# Reading a Helical Interface: A Minibinder Against an ArsR Family Regulator

The target is an ArsR family transcriptional regulator from Archaea, a member of a family best known for DNA-binding repressors. The chain used here may be one domain of the full protein.

Target sequence: MKVFKCLHQSNIMDMCSVEDTELEVADVEEFLKIFRLLSNPIRLKIALLIKNKERCVCELERALKIDQTLVSHHLRSFKEIDAVNERRAGKWRYYKLKDENLKKVLSII

The binder is a 78-residue, mostly helical minibinder.

Starting design: SDDEEEIERQIRIFLALFIIFGDRYGPGLAKEFGIERIRRALRKIIRDEGLSPDEASELFAEFFTAILRAYRRRRRNS

Folding the sequences together gives this model.
């Protein structure tokens, strides 16, 4: 409840105090998924690296200087919200962003 | 500090998301509420309350929801 108290104190109240339950739940959920994804600094770096270029796990390991297990863990977060395309070529797996809202966010931060 | 840099990054991400998702509810939502006004308010709240990055992320979720509710109310009444 700190947030509502803070909003009252910041003069944003005429923007915030509404008893309206007709908000678009899906849009709020999508907003939160992308925000939580990018709030981790490693995932933000991954997102920037694969925004416009397909990259394999080994390239991400090298660029981020973290091991493959941690890279794969973070890539799972992208897959869980359907934010990436995954392509297999032999033993290599390649990733590129596909979520357009995510790409737009990365272009203006 | 590292926490301050993290929070500033989170604010930048939030504002970008607010612009992109806000436009679904009407062109100029971000302009109507004032992005810099929102940025200053968020910084003030986080600083005054001493919020950690994890606590700030909960603030952003609640704040976005509250703004959408207020915006829809204004649009319905106009």
């Amino acid at each position: 409840m700190k947030v509502f108290k803070c909003l009252h104190q910041s003069n944003i109240m005429d923007m915030c105090s509404v008893e309206d339950t007709e908000l678009e739940v899906a849009d709020v959920e999508e907003f939160l998924k992308i925000f939580r994804l990018l709030s981790n600094p490693i995932r933000l770096k991954i997102a920037l690296l694969i925004k416009n270029k397909e990259r394999c796990v080994c390239e991400l390991e090298r660029a981020l200087k973290i091991d493959q297990t941690l890279v794969s863990h973070h890539l799972r977060s992208f897959k869980e919200i359907d934010a990436v395309n995954e392509r297999r070529a032999g033993k290599w797996r390649y990733y590129k962003l596909k979520d357009e809202n995510l790409k737009k966010v990365l272009s203006i931060i | 500090s590292d926490d301050e840099e993290e929070i500033e990054r989170q604010i930048r991400i939030f504002l970008a998301l607010f612009i992109i998702f806000g436009d679904r509810y009407g062109p100029g939502l971000a302009k109507e509420f004032g992005i810099e006004r929102i940025r200053r308010a968020l910084r003030k709240i986080i600083r005054d309350e001493g919020l950690s990055p994890d606590e700030a992320s909960e603030l952003f979720a609640e704040f976005f929801t509250a703004i959408l509710r207020a915006y829809r109310r204004r649009r319905r009444n106009s």

Every gain, loss or tie described below, like the structures themselves, is a computed estimate and not a laboratory measurement. Whether any of these designs really binds is unknown.

In the starting model, the binder's helices 1 and 4 do most of the work. Helix 1 lays a greasy stripe across the target: Ile13 meets the target's Phe35, Leu38 and Ile109, while Ile20 and Phe21 reach Phe31, Ile34, Val105 and Ile108. Near the end of that helix, the binder's Arg24 and Tyr25 face the acidic target residues Asp27 and Glu30. Helix 4 adds Phe60, Phe63 and Phe64, which cover the target's Phe35, Leu7, Ile12, Val28 and Phe31. Its Glu58 pairs with the target's Arg36, and Arg72 and Arg76 pair with acidic residues around Glu22.

Each design below changes one residue of the incumbent, the best design so far. Try guessing each outcome before reading the result.

## The middle of helix 1 and the tail of helix 4

Would the p.Leu17Ala variant be a stronger or a weaker candidate for binding the target? Leu17 sits mid-helix 1 and packs against the target's Phe31, Ile34, Phe35 and Val105.

Result: Stronger, by prediction, and clearly so; Ala17 is carried forward. Ala17 keeps only the Phe31 contact. Nearby, the binder's Ala16 gains Ile109 and Tyr25 gains Val28, while Arg24 exchanges its salt bridge with Asp27 for a hydrogen bond to Asn101. A simple count of contacts would not foretell this gain; perhaps the smaller side chain relieves crowding.

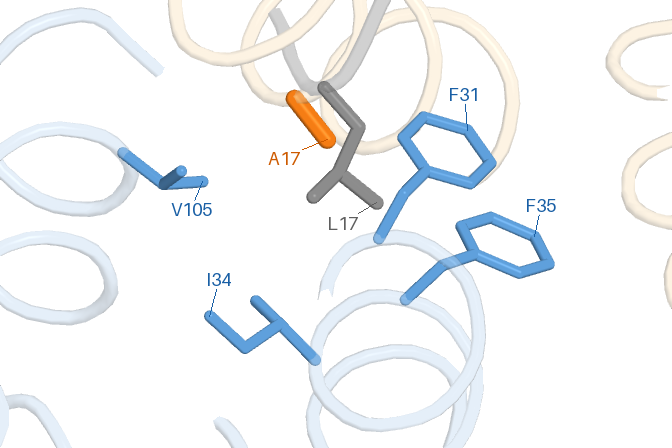
Close-up of p.Leu17Ala, with the old side chain in gray, the new one in orange and the target's Phe31, Ile34, Phe35 and Val105 in blue. The close-ups each come from a single predicted structure, whose polar contacts are dashed; only those that persist from model to model count as bonds in the text.

Would p.Arg75Lys hurt the binder's grip on the target? Arg75 lies near the end of helix 4 and has no lasting contact with the target.

Result: No, predicted binding holds about steady, and the incumbent stays. Lys75 also finds no lasting partner. The substitution keeps the positive charge at a site that seems to sit outside the interface, so a tie is unsurprising.

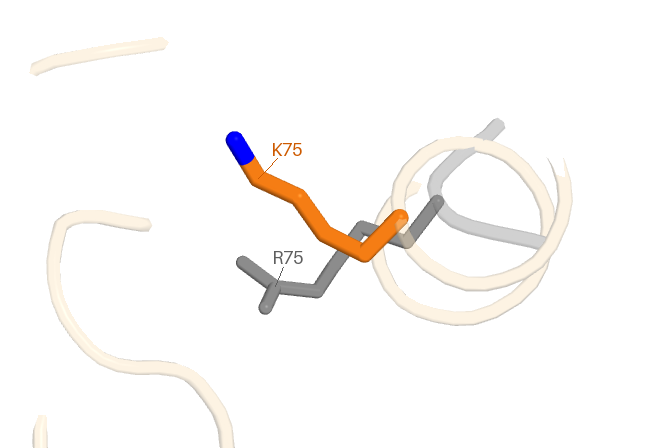
Close-up of p.Arg75Lys, where no target residue is near enough to be drawn.

## The face of helix 4 and the core of helix 1

What is the binding outcome of p.Ala61Glu? Ala61 is on helix 4, where its small side chain lightly brushes the target's Leu32 and Arg36.

Result: A large predicted reduction, so Ala61 stays. Glu61 actually packs against both residues and forms a salt bridge with Arg36. Elsewhere, the binder's Arg24 loses its hydrogen bond to Asn101 and Ile45 loses Leu7. Those losses may contribute, but the contacts do not really explain so steep a fall.

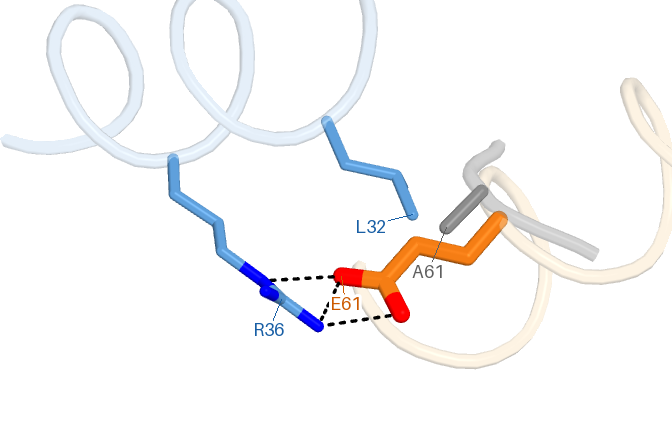
Close-up of p.Ala61Glu, with the target's Leu32 and Arg36.

How does p.Ala17Tyr change affinity for the target? This design returns to the middle of helix 1, where the incumbent's Ala17 rests on the target's Phe31.

Result: It probably lowers it, and by a wide margin; Ala17 is kept. The model cannot place Tyr17 with confidence, so it offers no reliable new contacts. A likely reason is size: a bulky ring has to fit where a small side chain was doing well.

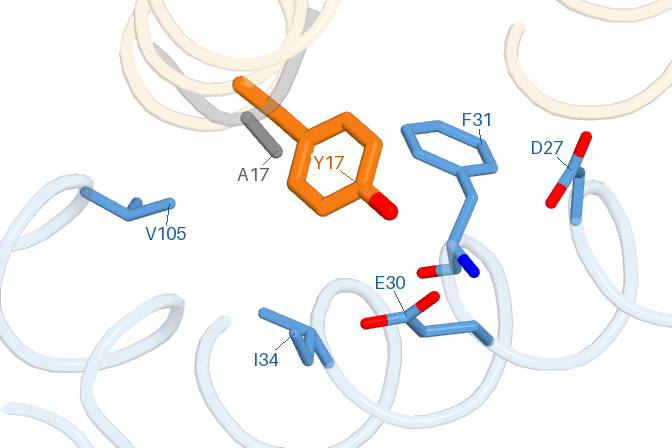
Close-up of p.Ala17Tyr, with the target's Asp27, Glu30, Phe31, Ile34 and Val105.

Evaluate p.Leu59Met: better binder, worse binder, or equivalent? Leu59, on helix 4, packs against the target's Val3.

Result: Equivalent, as far as the prediction can tell, and Leu59 remains. Met59 gives up Val3 for a faint touch on Leu7, and the binder's Thr65 loses its contact with Leu23. Both side chains are nonpolar and similar in size, which may be why so little changes.

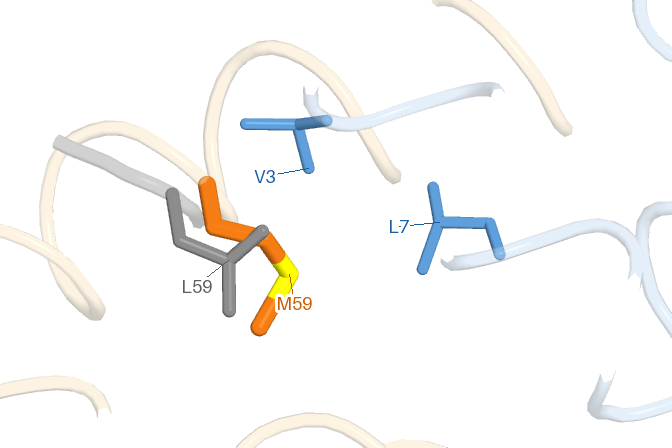
Close-up of p.Leu59Met, with the target's Val3 and Leu7.

## The acidic patch and the outer stretch of helix 4

Does p.Tyr25Gln favour binding or disfavour it? Tyr25, near the end of helix 1, packs against the target's Asp27, Val28 and Phe31, and its side chain hydrogen-bonds to the backbone of Phe31.

Result: It disfavours it, with a large predicted loss, and Tyr25 stays. Gln25 hydrogen-bonds to Asp27 but no longer packs on any of the three residues. Arg24 regains a salt bridge with Asp27, yet the design still falls far behind. The likely cost is the aromatic ring, whose broad surface glutamine cannot replace.

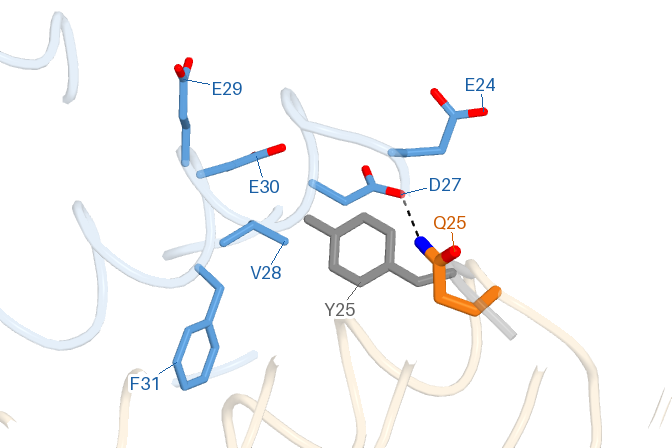
Close-up of p.Tyr25Gln, with the target's Glu24, Asp27, Val28, Glu29, Glu30 and Phe31.

Would the p.Thr65Ile variant be a stronger or a weaker candidate? Thr65, on helix 4, packs against the target's Leu23.

Result: Stronger, on the computed ranking, by a clear step; Ile65 joins Ala17 in the incumbent. Ile65 packs on Val28, while the binder's Arg72 takes up the contact with Leu23. Ile45 loses Leu7. The probable benefit is a larger, fully nonpolar side chain beside nonpolar target residues.

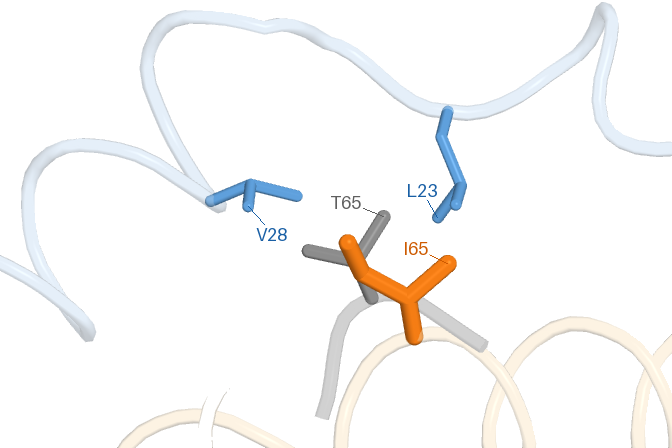
Close-up of p.Thr65Ile, with the target's Leu23 and Val28.

Would p.Ala61Glu hurt the binder's grip now that Ile65 is in place? In this incumbent, Ala61 only grazes the target's Leu32.

Result: No, predicted binding holds roughly level, though without a gain, so Ala61 stays. Glu61 packs on Leu32, Phe35 and Arg36 and again forms a salt bridge with Arg36. Arg76 gains a salt bridge with Glu22, while Arg72 loses Leu23. The same substitution fell far behind in the earlier background, and the contacts do not settle why the two results differ.

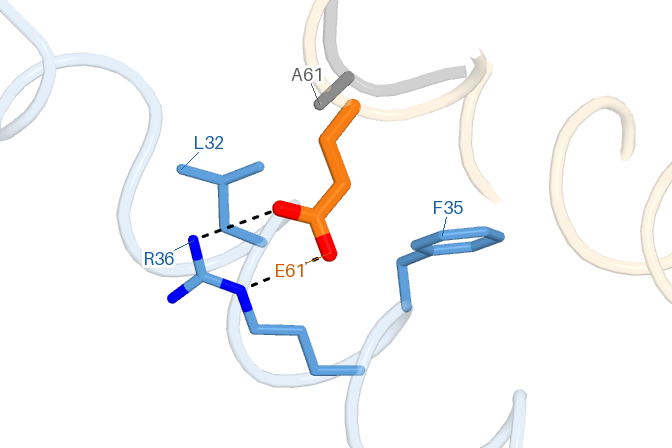
Close-up of p.Ala61Glu in the Ile65 background, with the target's Leu32, Phe35 and Arg36.

What is the binding outcome of p.Ser57Val? Ser57, in the early part of helix 4, makes only slight contact with the target's Phe35.

Result: A clear predicted improvement, and Val57 is carried forward with Ala17 and Ile65. Val57 packs on Phe35 and Ser39. The binder's Glu58 recovers its salt bridge with Arg36, and Tyr25 hydrogen-bonds through its side chain to the backbone of Asp27. Swapping a small polar group for a nonpolar one beside Phe35 is a plausible source of the gain.

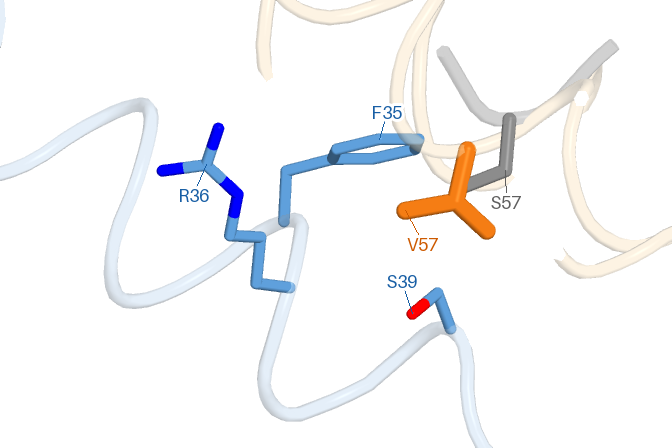
Close-up of p.Ser57Val, with the target's Phe35, Arg36 and Ser39.

How does p.Ser78Gln change affinity for the target? Ser78 is the binder's final residue, in a loose end with no lasting target contact.

Result: It probably leaves it about unchanged, and Ser78 stays. Gln78 makes no steady contact either, which fits a position away from the interface.

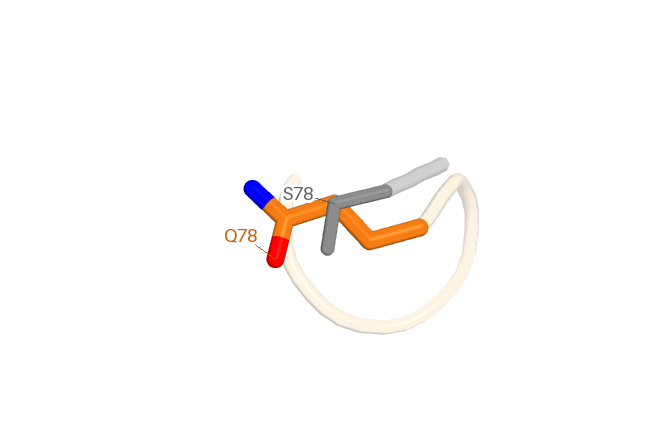
Close-up of p.Ser78Gln, where no target residue is near enough to be drawn.

## The end of helix 1 and the loop beyond

Evaluate p.Tyr25Val: better binder, worse binder, or equivalent? Tyr25 now packs on the target's Asp27 and Val28, with its side chain hydrogen-bonded to the backbone of Asp27.

Result: Worse binder, by a plain predicted margin, so Tyr25 stays. Val25 keeps a contact with Asp27 but loses Val28 and the hydrogen bond. The binder's Arg72 also loses a salt bridge with Asp27. As with glutamine, the aromatic ring is gone, and valine's smaller side chain appears unable to make up for it.

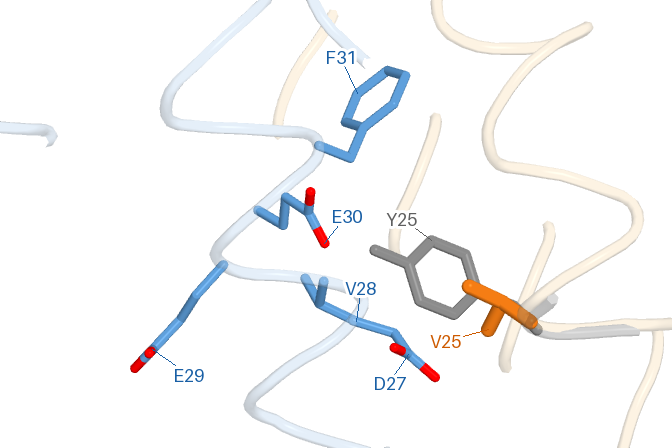
Close-up of p.Tyr25Val, with the target's Asp27, Val28, Glu29, Glu30 and Phe31.

Does p.Gly28Glu favour binding or disfavour it? Gly28 lies in the loop after helix 1 and has no steady contact with the target.

Result: It disfavours it, according to the prediction, and Gly28 remains. Glu28 makes no steady contact either. Farther off, Ile45 gains Ser10 and Ala70 gains Met15, but Glu58 loses its salt bridge with Arg36. These shifts do not clearly explain the loss.

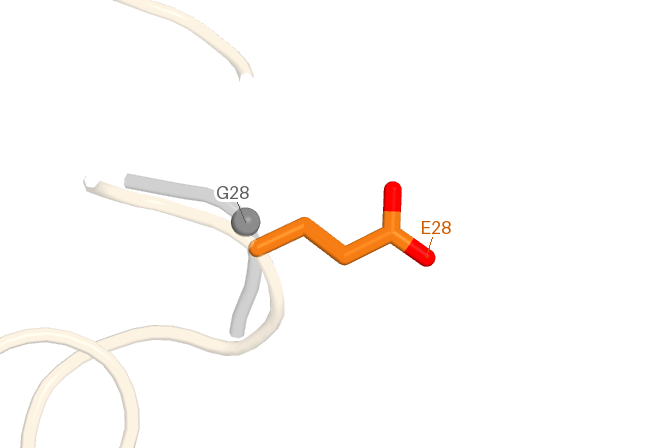
Close-up of p.Gly28Glu, where no target residue is near enough to be drawn.

## The Phe35 contact, the charged pair and the edges

Would the p.Val57Glu variant be a stronger or a weaker candidate? The incumbent's Val57 packs on the target's Phe35 and Ser39.

Result: Weaker, by a plain predicted margin, so Val57 stays. Glu57 keeps Ser39 and adds a hydrogen bond to it, but the packing on Phe35 disappears. The neighbouring Glu58 also loses its salt bridge with Arg36. A charged side chain is probably a poor replacement for a nonpolar one beside Phe35.

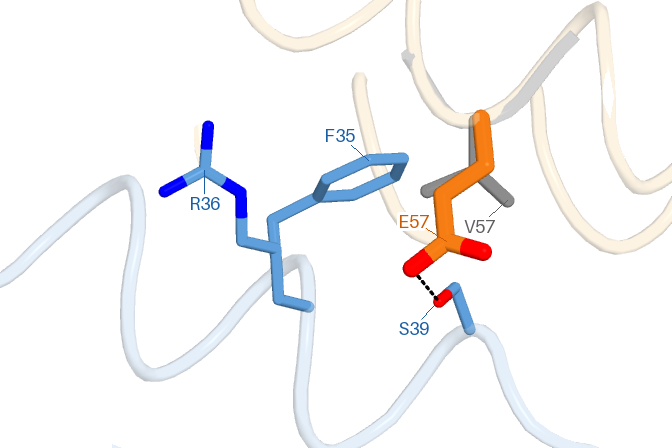
Close-up of p.Val57Glu, with the target's Phe35, Arg36 and Ser39.

Would p.Arg24Glu hurt the binder's grip on the target? Arg24, on helix 1, forms a salt bridge with the target's Glu30.

Result: Yes, it is expected to weaken binding, and Arg24 is retained. Glu24 sets a negative charge close to the negative Glu30, so attraction likely becomes repulsion. The adjacent Tyr25 also loses its packing on Asp27 and its hydrogen bond to that residue's backbone.

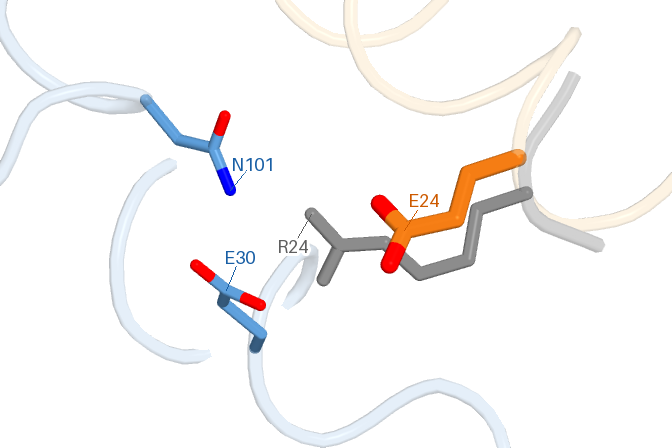
Close-up of p.Arg24Glu, with the target's Glu30 and Asn101.

What is the binding outcome of p.Glu6Leu? Glu6, near the start of helix 1, just reaches the target's Ser39 and Pro41.

Result: No meaningful predicted shift, so Glu6 stays. Leu6 packs more firmly on Pro41 but no longer touches Ser39. One extra nonpolar contact at this edge seems to add little.

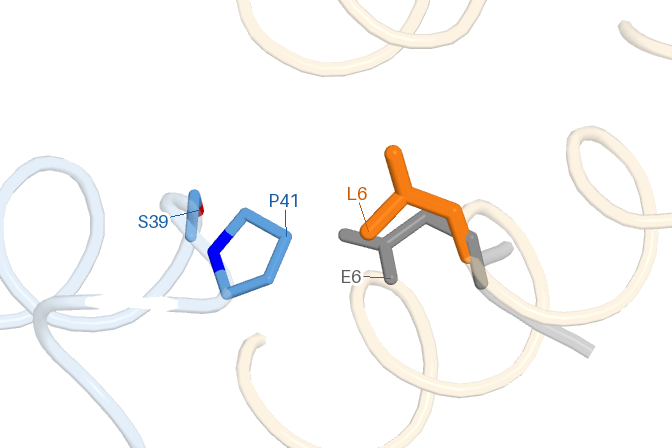
Close-up of p.Glu6Leu, with the target's Ser39 and Pro41.

How does p.Arg73His change affinity for the target? Arg73, toward the end of helix 4, has only a light contact with the target's Val18.

Result: It probably leaves it about the same, and Arg73 stays. His73 makes an equally light contact with Ser17 instead. With so little contact before or after, a tie is reasonable.

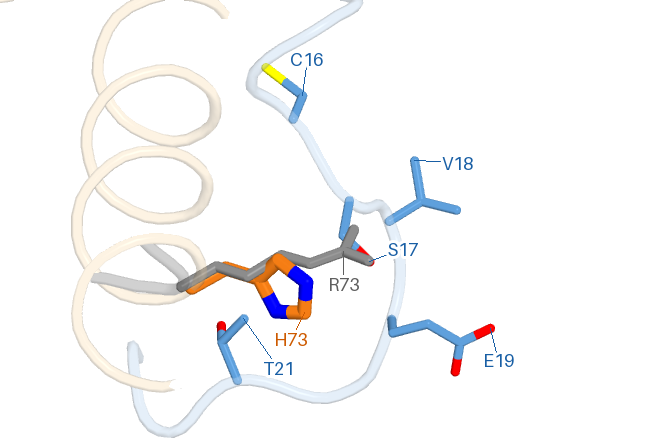
Close-up of p.Arg73His, with the target's Cys16, Ser17, Val18, Glu19 and Thr21.

The overall best design is therefore the incumbent carrying p.Leu17Ala/p.Thr65Ile/p.Ser57Val, and it is predicted to be far better than the starting design.

Final design: SDDEEEIERQIRIFLAAFIIFGDRYGPGLAKEFGIERIRRALRKIIRDEGLSPDEAVELFAEFFIAILRAYRRRRRNS

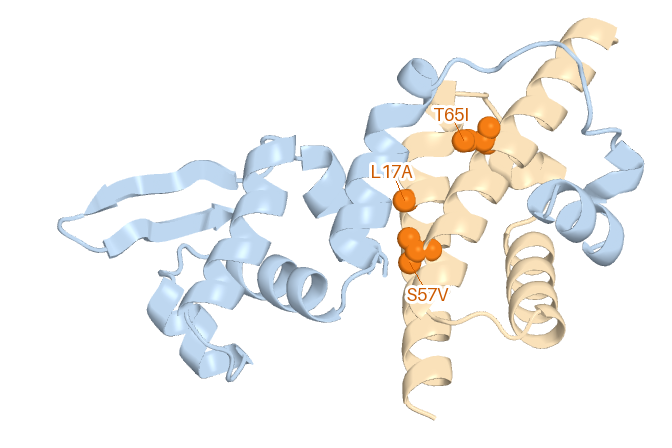
The whole final complex, with the target in pale blue, the binder in pale orange and the side chains that differ from the start as orange spheres.

## What this target wants from a binder

The predictions favor two binder helices that cover the target's nonpolar surface, with charged residues placed opposite their counterparts.

In the middle of helix 1, position 17 favors a small side chain. Alanine outranks leucine, and tyrosine does badly, so more bulk here is a risk even where the target is greasy.

On helix 4, positions 57 and 65 favor nonpolar side chains. Valine at 57 outranks both serine and glutamate beside the target's Phe35. Isoleucine at 65 outranks threonine near Leu23 and Val28, though it is the only replacement tried there.

At the end of helix 1, position 25 favors tyrosine: both glutamine and valine fall behind, even though each keeps some contact with Asp27. Position 24 favors a positive charge facing Glu30, and a negative one is best avoided.

Position 61 calls for caution. Glutamate forms a salt bridge with Arg36 in both backgrounds, yet it ranks far worse in one and only level in the other. A new salt bridge is no guarantee of a better design.

Position 28 is best left as glycine rather than glutamate, although the contacts do not show why. The single substitutions at positions 6, 59, 73, 75 and 78 change little, so the predictions favor spending effort on the central contacts first.